# Fitting a nanobody to a DUF1905 protein

How does a binder cover exposed aromatic rings without stranding the charged groups around them? Burying rings is favorable, but pulling water off an unpaired charge is costly. That is the problem at this site on a DUF1905 domain-containing protein from Actinomycetes.

The target sequence: MKVEFESELWVWDARRDETWTFVSLPVEASEEIRDVAGGFRRGFGSLRVRATVGRTSWTTSIFPDSGRNAYVLPVKRAIRTAESLTAGDIATVTVELLDL

The starting nanobody: QVQLQESGGGLVQPGGSLTLSCAASGYNYYVFGIGWFRQAPGKENEGVAAINVFDGAITYADSVKGRFTISRDNAKDTVYLRMNSLKPEDTAIYYCASEHIYTHGDVPKDYWGQGTQVTVSS

The two are predicted to dock like this:
Amino acid sequence: MKVEFESELWVWDARRDETWTFVSLPVEASEEIRDVAGGFRRGFGSLRVRATVGRTSWTTSIFPDSGRNAYVLPVKRAIRTAESLTAGDIATVTVELLDL
Amino acid sequence: QVQLQESGGGLVQPGGSLTLSCAASGYNYYVFGIGWFRQAPGKENEGVAAINVFDGAITYADSVKGRFTISRDNAKDTVYLRMNSLKPEDTAIYYCASEHIYTHGDVPKDYWGQGTQVTVSS
């Protein structure tokens, strides 16, 4: 299963000044993924994916964010540097589920 | 390294109550989830209750809603499961678990306690 979307990079300020940068998957795509993945059963609901932004692809995971009713994808610094992205930018993202 | 230790299990009559505790050590801010899972004899592991540490949302299995309450004491790095109105079908080994992500590994890492037995029997 493969989803392409545009999303804004946003920063989550983890406790004690540690930060993470994410994009959110669309709510509708997240609902479809949840239906296929089977929900809260054997783990916390994270899913292995291949992510693509611009010309860069990498293997990572998406995580459920119930406050946004969506999955979130971490965009690590190496990817942001390679694609010249910063928080507030809009990126075109492709996510492919690996374990479904 | 994260270590989880459960306590509070035991034998209880139907309709009774127990509170499970999970003490965490090595805990850090890369945790995305913490909660309780259980495995009954001859059955697959199932989620019971979890806290999404990212946004604080709580999820319960349908079979325990209204009877079980998960809570967390951030000051003591302890997670609790208060179980009320216990039924024989709640008999299982209960595991505390947490999900972490580390900067150089993009695959989540789950940590599990050794489990504590809960038996609900007449």
């Amino acid at each position: 299963m493969k989803v392409e979307f545009e999303s804004e990079l946003w920063v989550w300020d983890a406790r004690r000044d540690e930060t993470w940068t994410f994009v959110s998957l669309p709510v509708e795509a997240s609902e479809e993924i949840r239906d296929v993945a089977g929900g809260f059963r054997r783990g916390f609901g994270s899913l292995r994916v291949r992510a693509t932004v611009g010309r860069t692809s990498w293997t990572t995971s998406i995580f459920p964010d119930s406050g946004r009713n969506a999955y979130v994808l971490p965009v690590k610094r190496a990817i942001r540097t390679a694609e010249s992205l910063t928080a507030g930018d809009i990126a075109t993202v492709t996510v492919e589920l690996l374990d479904l | 390294q994260v270590q989880l230790q459960e306590s509070g299990g035991g034998l209880v009559q139907p309709g009774g109550s127990l509170t499970l505790s999970c003490a965490a050590s090595g805990y850090n801010y890369y945790v995305f989830g913490i909660g309780w899972f259980r495995q009954a004899p001859g059955k697959e592991n199932e989620g019971v209750a979890a806290i999404n540490v990212f946004d604080g949302a709580i999820t319960y299995a349908d079979s325990v809603k209204g009877r079980f309450t998960i809570s967390r004491d951030n000051a003591k790095d302890t997670v609790y499961l208060r179980m009320n109105s216990l039924k024989p079908e709640d008999t299982a080994i209960y595991y505390c678990a947490s999900e972490h992500i580390y900067t150089h590994g993009d695959v989540p890492k789950d940590y599990w306690g050794q489990g504590t037995q809960v038996t609900v029997s007449s």

Every structure and outcome here is a computed prediction, untested by experiment. Numbering runs sequentially along each chain, not by an antibody scheme, and residues are the binder's unless marked as the target's. Each step is compared with the parent sequence, the best design so far.

## Y29K/F54L/T59F

Y29 in CDR1 grazes target R15 and E18. In CDR2, F54 packs against target W12, F22 and D65, and T59 against target F40. Does Y29K/F54L/T59F make the association less stable?

Yes, predicted stability falls, and the parent stays. No reliable pose emerges, so we cannot single out a cause.

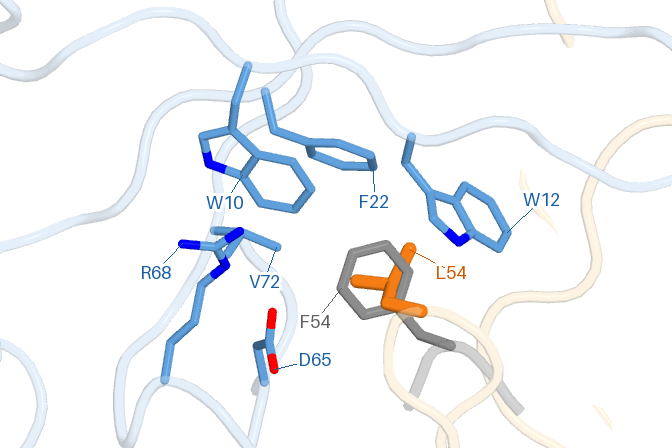
F54L near target W12, F22 and D65, with the old side chain gray, the new one orange and target residues blue. Each close-up shows one of several predicted models, with close polar atoms joined by dashes; a bond that most other predictions lack is treated as absent in the text.

## I101M/P108A

In CDR3, I101 rests on target W20 and F63, and P108 on target S61 and F63. Does I101M/P108A bind more tightly or more loosely?

More tightly, by prediction, and it becomes the parent. M101 additionally reaches target P74, while A108 hydrogen-bonds through its backbone to target S61. Methionine's flexibility may help, as may the backbone NH that proline lacks.

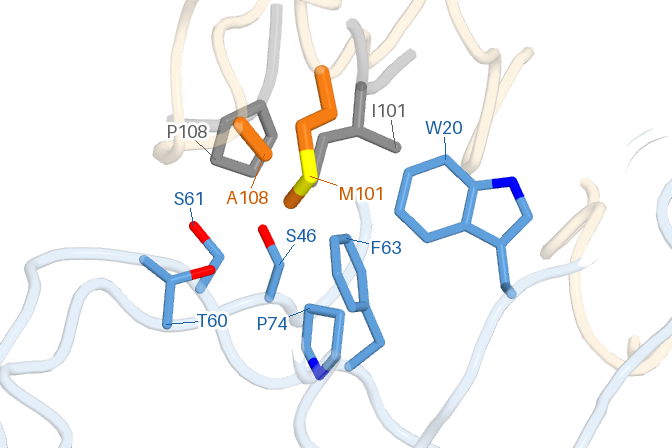
I101M/P108A among target W20, S61, F63 and P74.

## F32V/G33L

In CDR1, F32 lies against target W12, W20 and F63, while G33 skims target F44. Is binding preserved, improved or reduced by F32V/G33L?

Predicted binding is reduced, so we keep the parent. L33 now packs against target F44, but V32 retains only target F63. Valine may be too short here, though the substitutions are not tested separately.

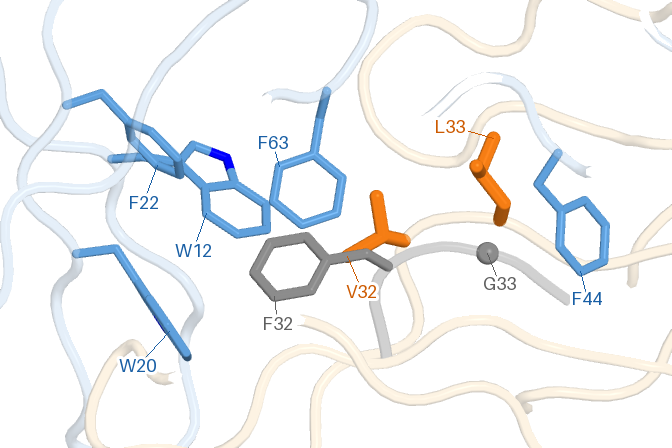
F32V/G33L beside target W12, W20, F44 and F63.

## T103R/D110E

In CDR3, T103 has no lasting contact, and D110 leans on target F44. What does T103R/D110E do to recognition?

Modelled recognition improves, and both substitutions carry forward. R103 only brushes target W20, and E110 still meets target F44. The gain may be indirect, since neighboring H104 now packs against target P74 and hydrogen-bonds to the backbone of target T21.

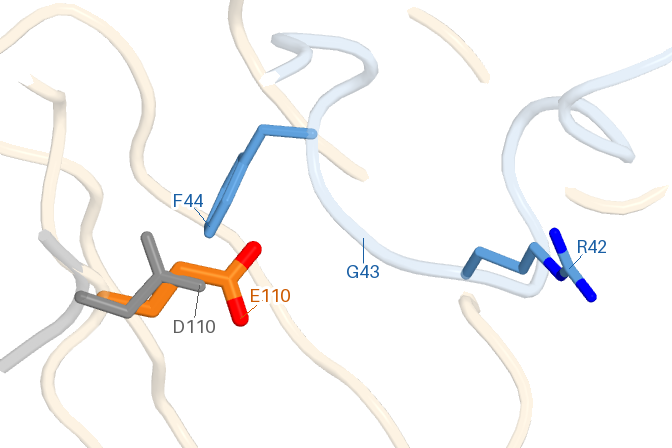
D110E beside target R42, G43 and F44.

## G35Y/D106Q

G35 in CDR1 scarcely reaches target F44, and D106 in CDR3 now only grazes target T60 and S61. How does G35Y/D106Q alter recognition?

Predicted recognition worsens, and the parent stands. Y35 packs against target F44 and bonds to the backbone of target G45, while Q106 remains peripheral. But A50 loses target F44, and H104 loses target W20 and T21. The added ring may displace existing contacts.

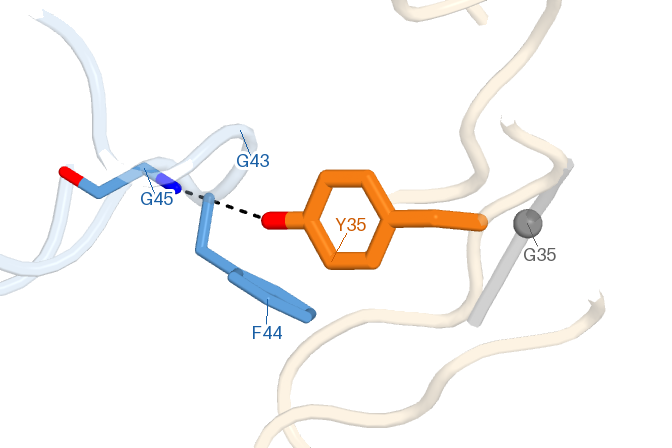
G35Y near target G43, F44 and G45.

## F54I/A57S/D106G

In CDR2, F54 covers target W12, F22, D65 and V72, and A57 skims target S66. D106 still grazes target T60 and S61. Does F54I/A57S/D106G destabilize the complex?

No, the computed association is more stable, giving a new parent. I54 packs against target W12 and F63, S57 remains marginal, and G106 makes a backbone hydrogen bond to target T60. Glycine may let CDR3 settle against that strand, although the credit cannot be divided.

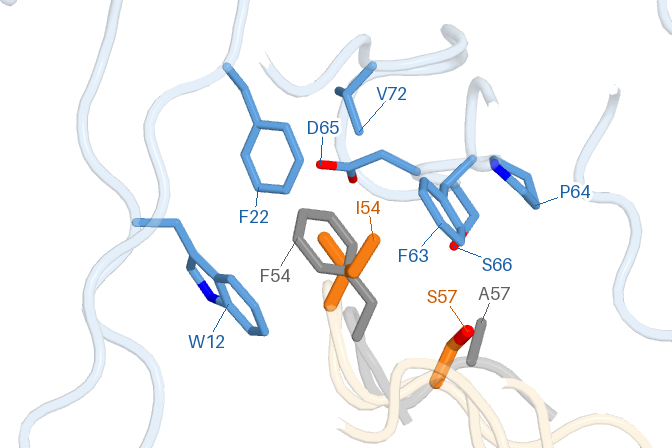
F54I/A57S near target W12, F22, F63 and S66.

## T59R/A97D

T59 in CDR2 sits against target F40, and A97 in CDR3 against target F44. Is binding tighter or looser with T59R/A97D?

Far looser, the prediction says, with no dependable pose, so the parent remains. Burying charges against these rings is a plausible cost. Both variants enlarging position 59 have lost the pose, though each carries other substitutions.

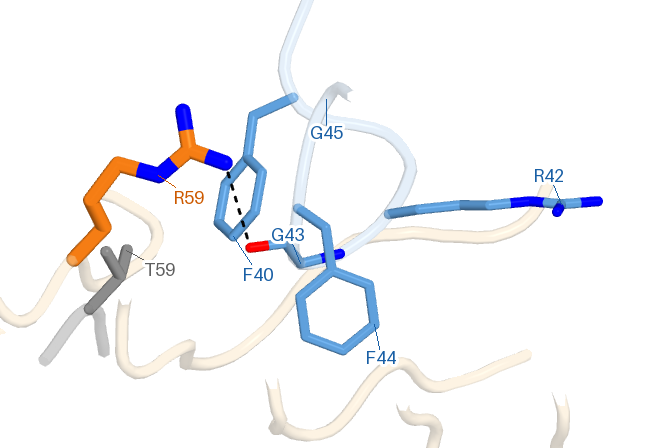
T59R near target F40, R42 and F44.

## Y30D/G35P/S98D

Y30 in CDR1 contacts target W12, A14, E18 and W20 and bonds to the backbone of target R15. G35 and CDR3's S98 just reach target F44. Does Y30D/G35P/S98D preserve, improve or reduce binding?

Predicted binding is sharply reduced, no credible pose forms, and we retain the parent. Aspartate could repel target E18 or be buried near target F44, and proline could distort the binder's strand.

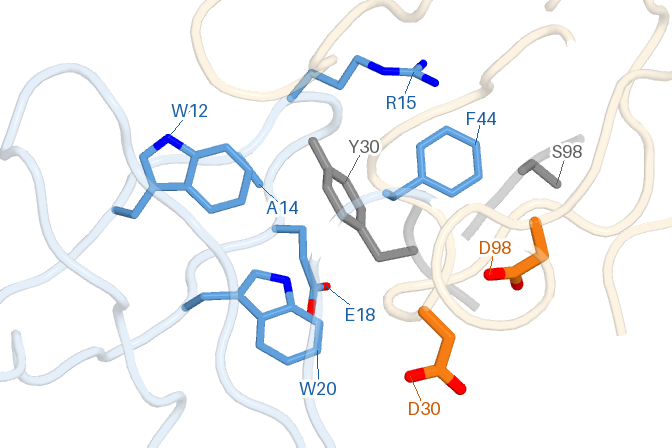
Y30D/S98D laid onto the earlier design's pose, near target R15, E18, W20 and F44.

## Y30G

Y30 still spans the target from W12 to W20. What is the effect of Y30G alone on recognition?

Predicted recognition improves, and G30 joins the parent. Its backbone bonds to target E18, N28's backbone bonds to target R15, and Y29 packs against target E18 and W20. Glycine apparently lets the loop reseat, so losing the ring probably does not explain the previous step.

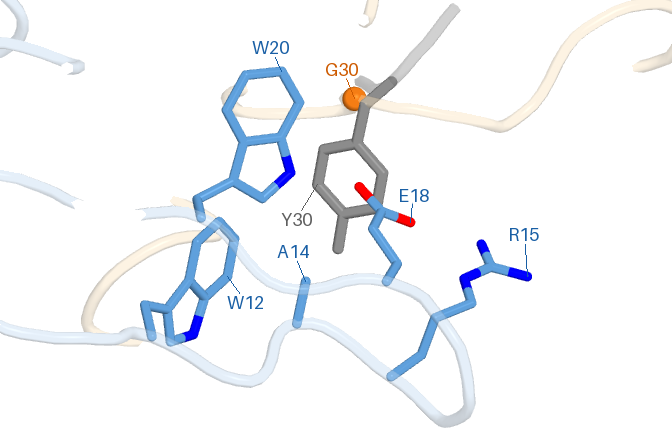
Y30G near target W12, R15, E18 and W20.

## I34M/V107I

I34 in CDR1 hardly meets target F44, while V107 in CDR3 lies across target R48, T59 and T60. How does I34M/V107I change recognition?

Modelled recognition is much worse, and the parent stays. M34 remains marginal, I107 keeps only target T60, and the new contacts of N28 and Y29 vanish. Why such modest substitutions cost so much is unclear.

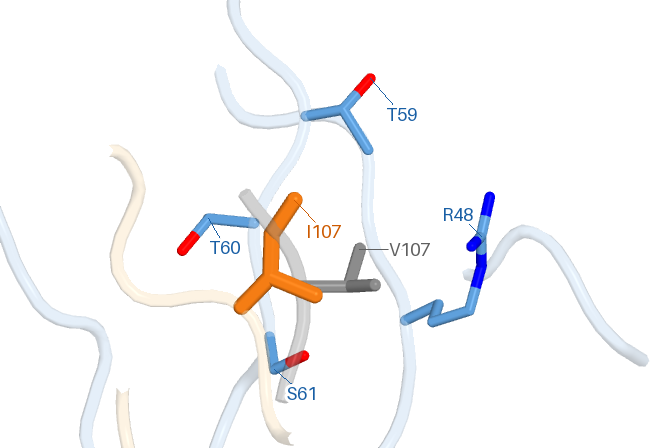
V107I beside target R48, T59, T60 and S61.

## G33I/E99L/V107I

G33 skims target F44. E99 in CDR3 packs against target F44 and F63 and bonds to target S46, while V107 lies on target R48, T59 and T60. Does G33I/E99L/V107I make the association less stable?

No, predicted stability rises, and all three carry forward. I33 packs against target F44, L99 against target F44, S46 and F63, and I107 keeps valine's partners. Replacing a carboxylate between rings with hydrocarbon plausibly outweighs the lost hydrogen bond. Isoleucine at 107 is evidently acceptable in this company.

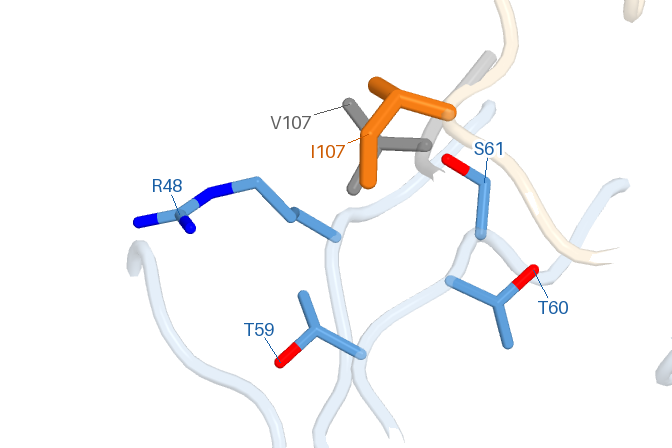
V107I with target R48, T59, T60 and S61.

## F32Y/D55S

F32 now contacts target W12, W20, F22 and F63, and D55 in CDR2 sits near the like charge of target D65. Does F32Y/D55S tighten or loosen binding?

It is predicted to loosen it greatly, so the parent is kept. S55 removes the repulsion, but Y32 shifts to target F63 and P64, bonding to the latter's backbone, and V53 and I54 lose aromatic contacts. The hydroxyl may pull the ring out of its nonpolar niche, though D55S could also contribute.

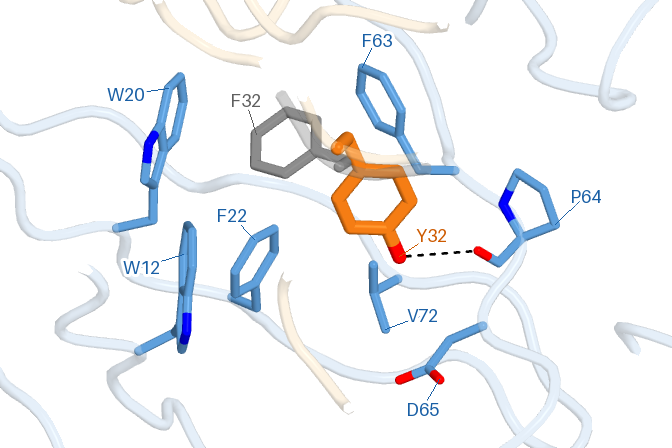
F32Y among target W12, W20, F22, F63 and P64.

## G105T

G105 in CDR3 lightly touches target W58, T59, T60 and K76. Is binding preserved, improved or reduced by G105T?

Reduced, in the prediction, and glycine stays. T105 gains a backbone bond to target T60, while N28 loses its bond to target R15. The contacts explain little, but a branched residue may strain this turn.

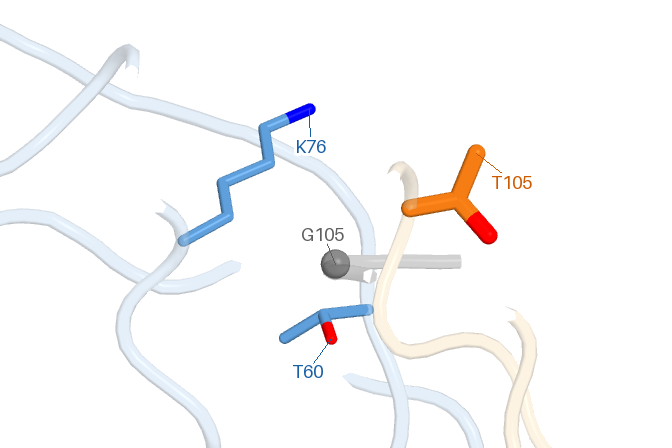
G105T near target T60 and K76.

## I34M/V53S

I34 still grazes target F44, and V53 in CDR2 rests on target W12. How does I34M/V53S affect recognition?

Predicted recognition is essentially the same, and the parent is retained. Both new residues keep the old partners. M34 thus seems tolerable here, so the large loss with I34M/V107I may depend on that combination or its background.

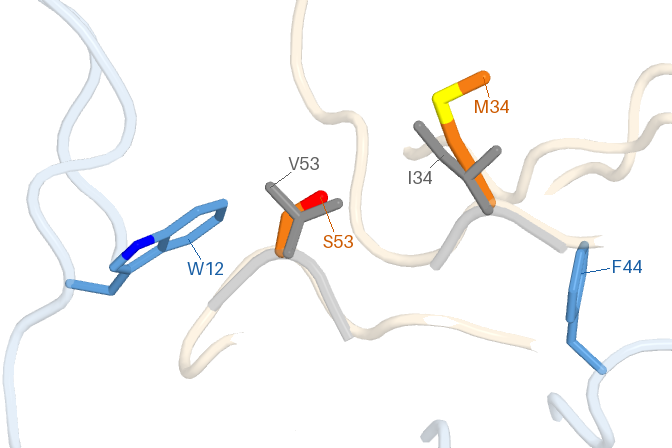
V53S/I34M beside target W12 and F44.

## Y29W/F32L/I58T

Y29 packs against target E18 and W20, and F32 against target W12, W20, F22 and F63. I58 in CDR2 brushes target S66. How does Y29W/F32L/I58T alter recognition?

Computed recognition improves, making this the parent. W29 lies against target R15 and E18, L32 holds target W12 and F63, and T58's backbone bonds to target S66. H104 also engages target T21 and P74. Leucine may offer the reach valine lacks without tyrosine's hydroxyl, though none of the three was tried alone.

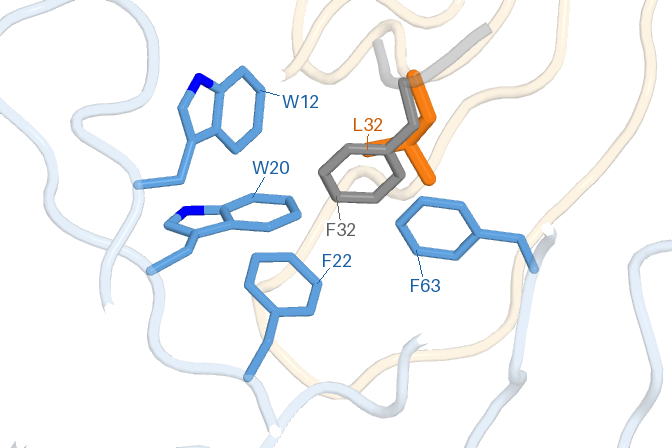
F32L among target W12, W20, F22 and F63.

## N52Y

N52 in CDR2 bonds to the backbone of target P64 and packs against target D65. Does N52Y make the association less stable?

No, predicted stability is about the same, and asparagine stays. Y52 packs against target P64, D65 and S66, but S57 and T58 lose their bonds to target D65 and S66. The exchange appears to balance.

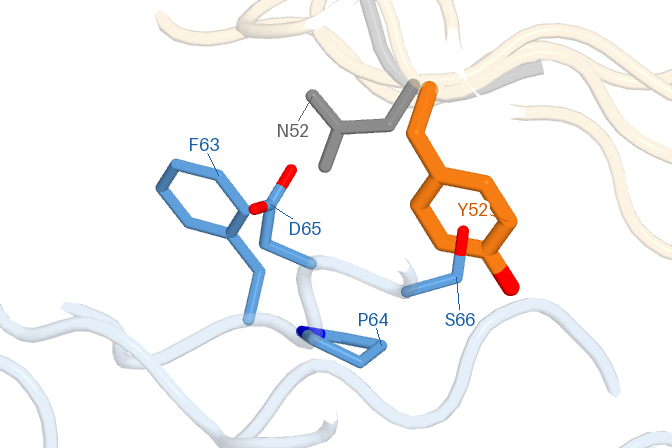
N52Y beside target P64, D65 and S66.

## What this target wants

The best design comes from the Y29W/F32L/I58T step and is predicted to bind far better than the start, in a confidently modelled pose.

Its sequence: QVQLQESGGGLVQPGGSLTLSCAASGYNWGVLIIGWFRQAPGKENEGVAAINVIDGSTTYADSVKGRFTISRDNAKDTVYLRMNSLKPEDTAIYYCASLHMYRHGGIAKEYWGQGTQVTVSS

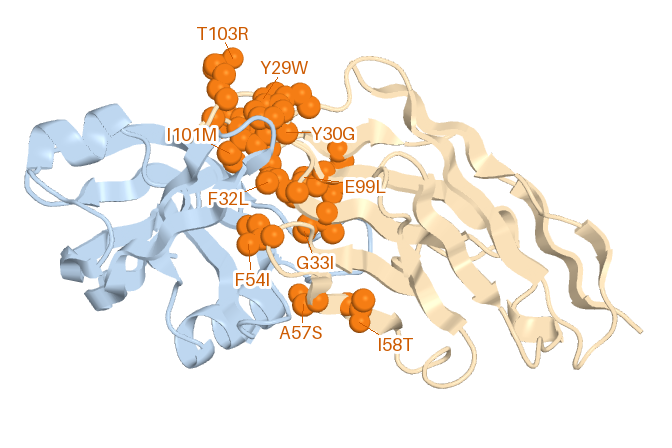
The final complex, with the target pale blue, the binder pale orange and side chains that differ from the start as orange spheres.

The predictions favor nonpolar cover for the target's rings. I33, F37, A50, A97 and L99 surround target F44, L32 and I54 meet target W12 and F63, and M101 and H104 lie on target W20 and P74. At the edge, W29 rests on target R15 and E18.

They also favor small residues where backbone approaches the target: glycine at 30, and G105, G106 and A108 along target T60 and S61, with I107 packing alongside. Compact polar residues at 52 and 57 to 59 supply hydrogen bonds from target P64 to G67.

The predictions disfavor threonine at 105. Less certainly, since these substitutions came in groups, they argue against charges near target F40 and F44, bulk at 59, tyrosine or proline at 35, and valine or tyrosine at 32. A new contact appears worthwhile only if it costs little elsewhere in the interface.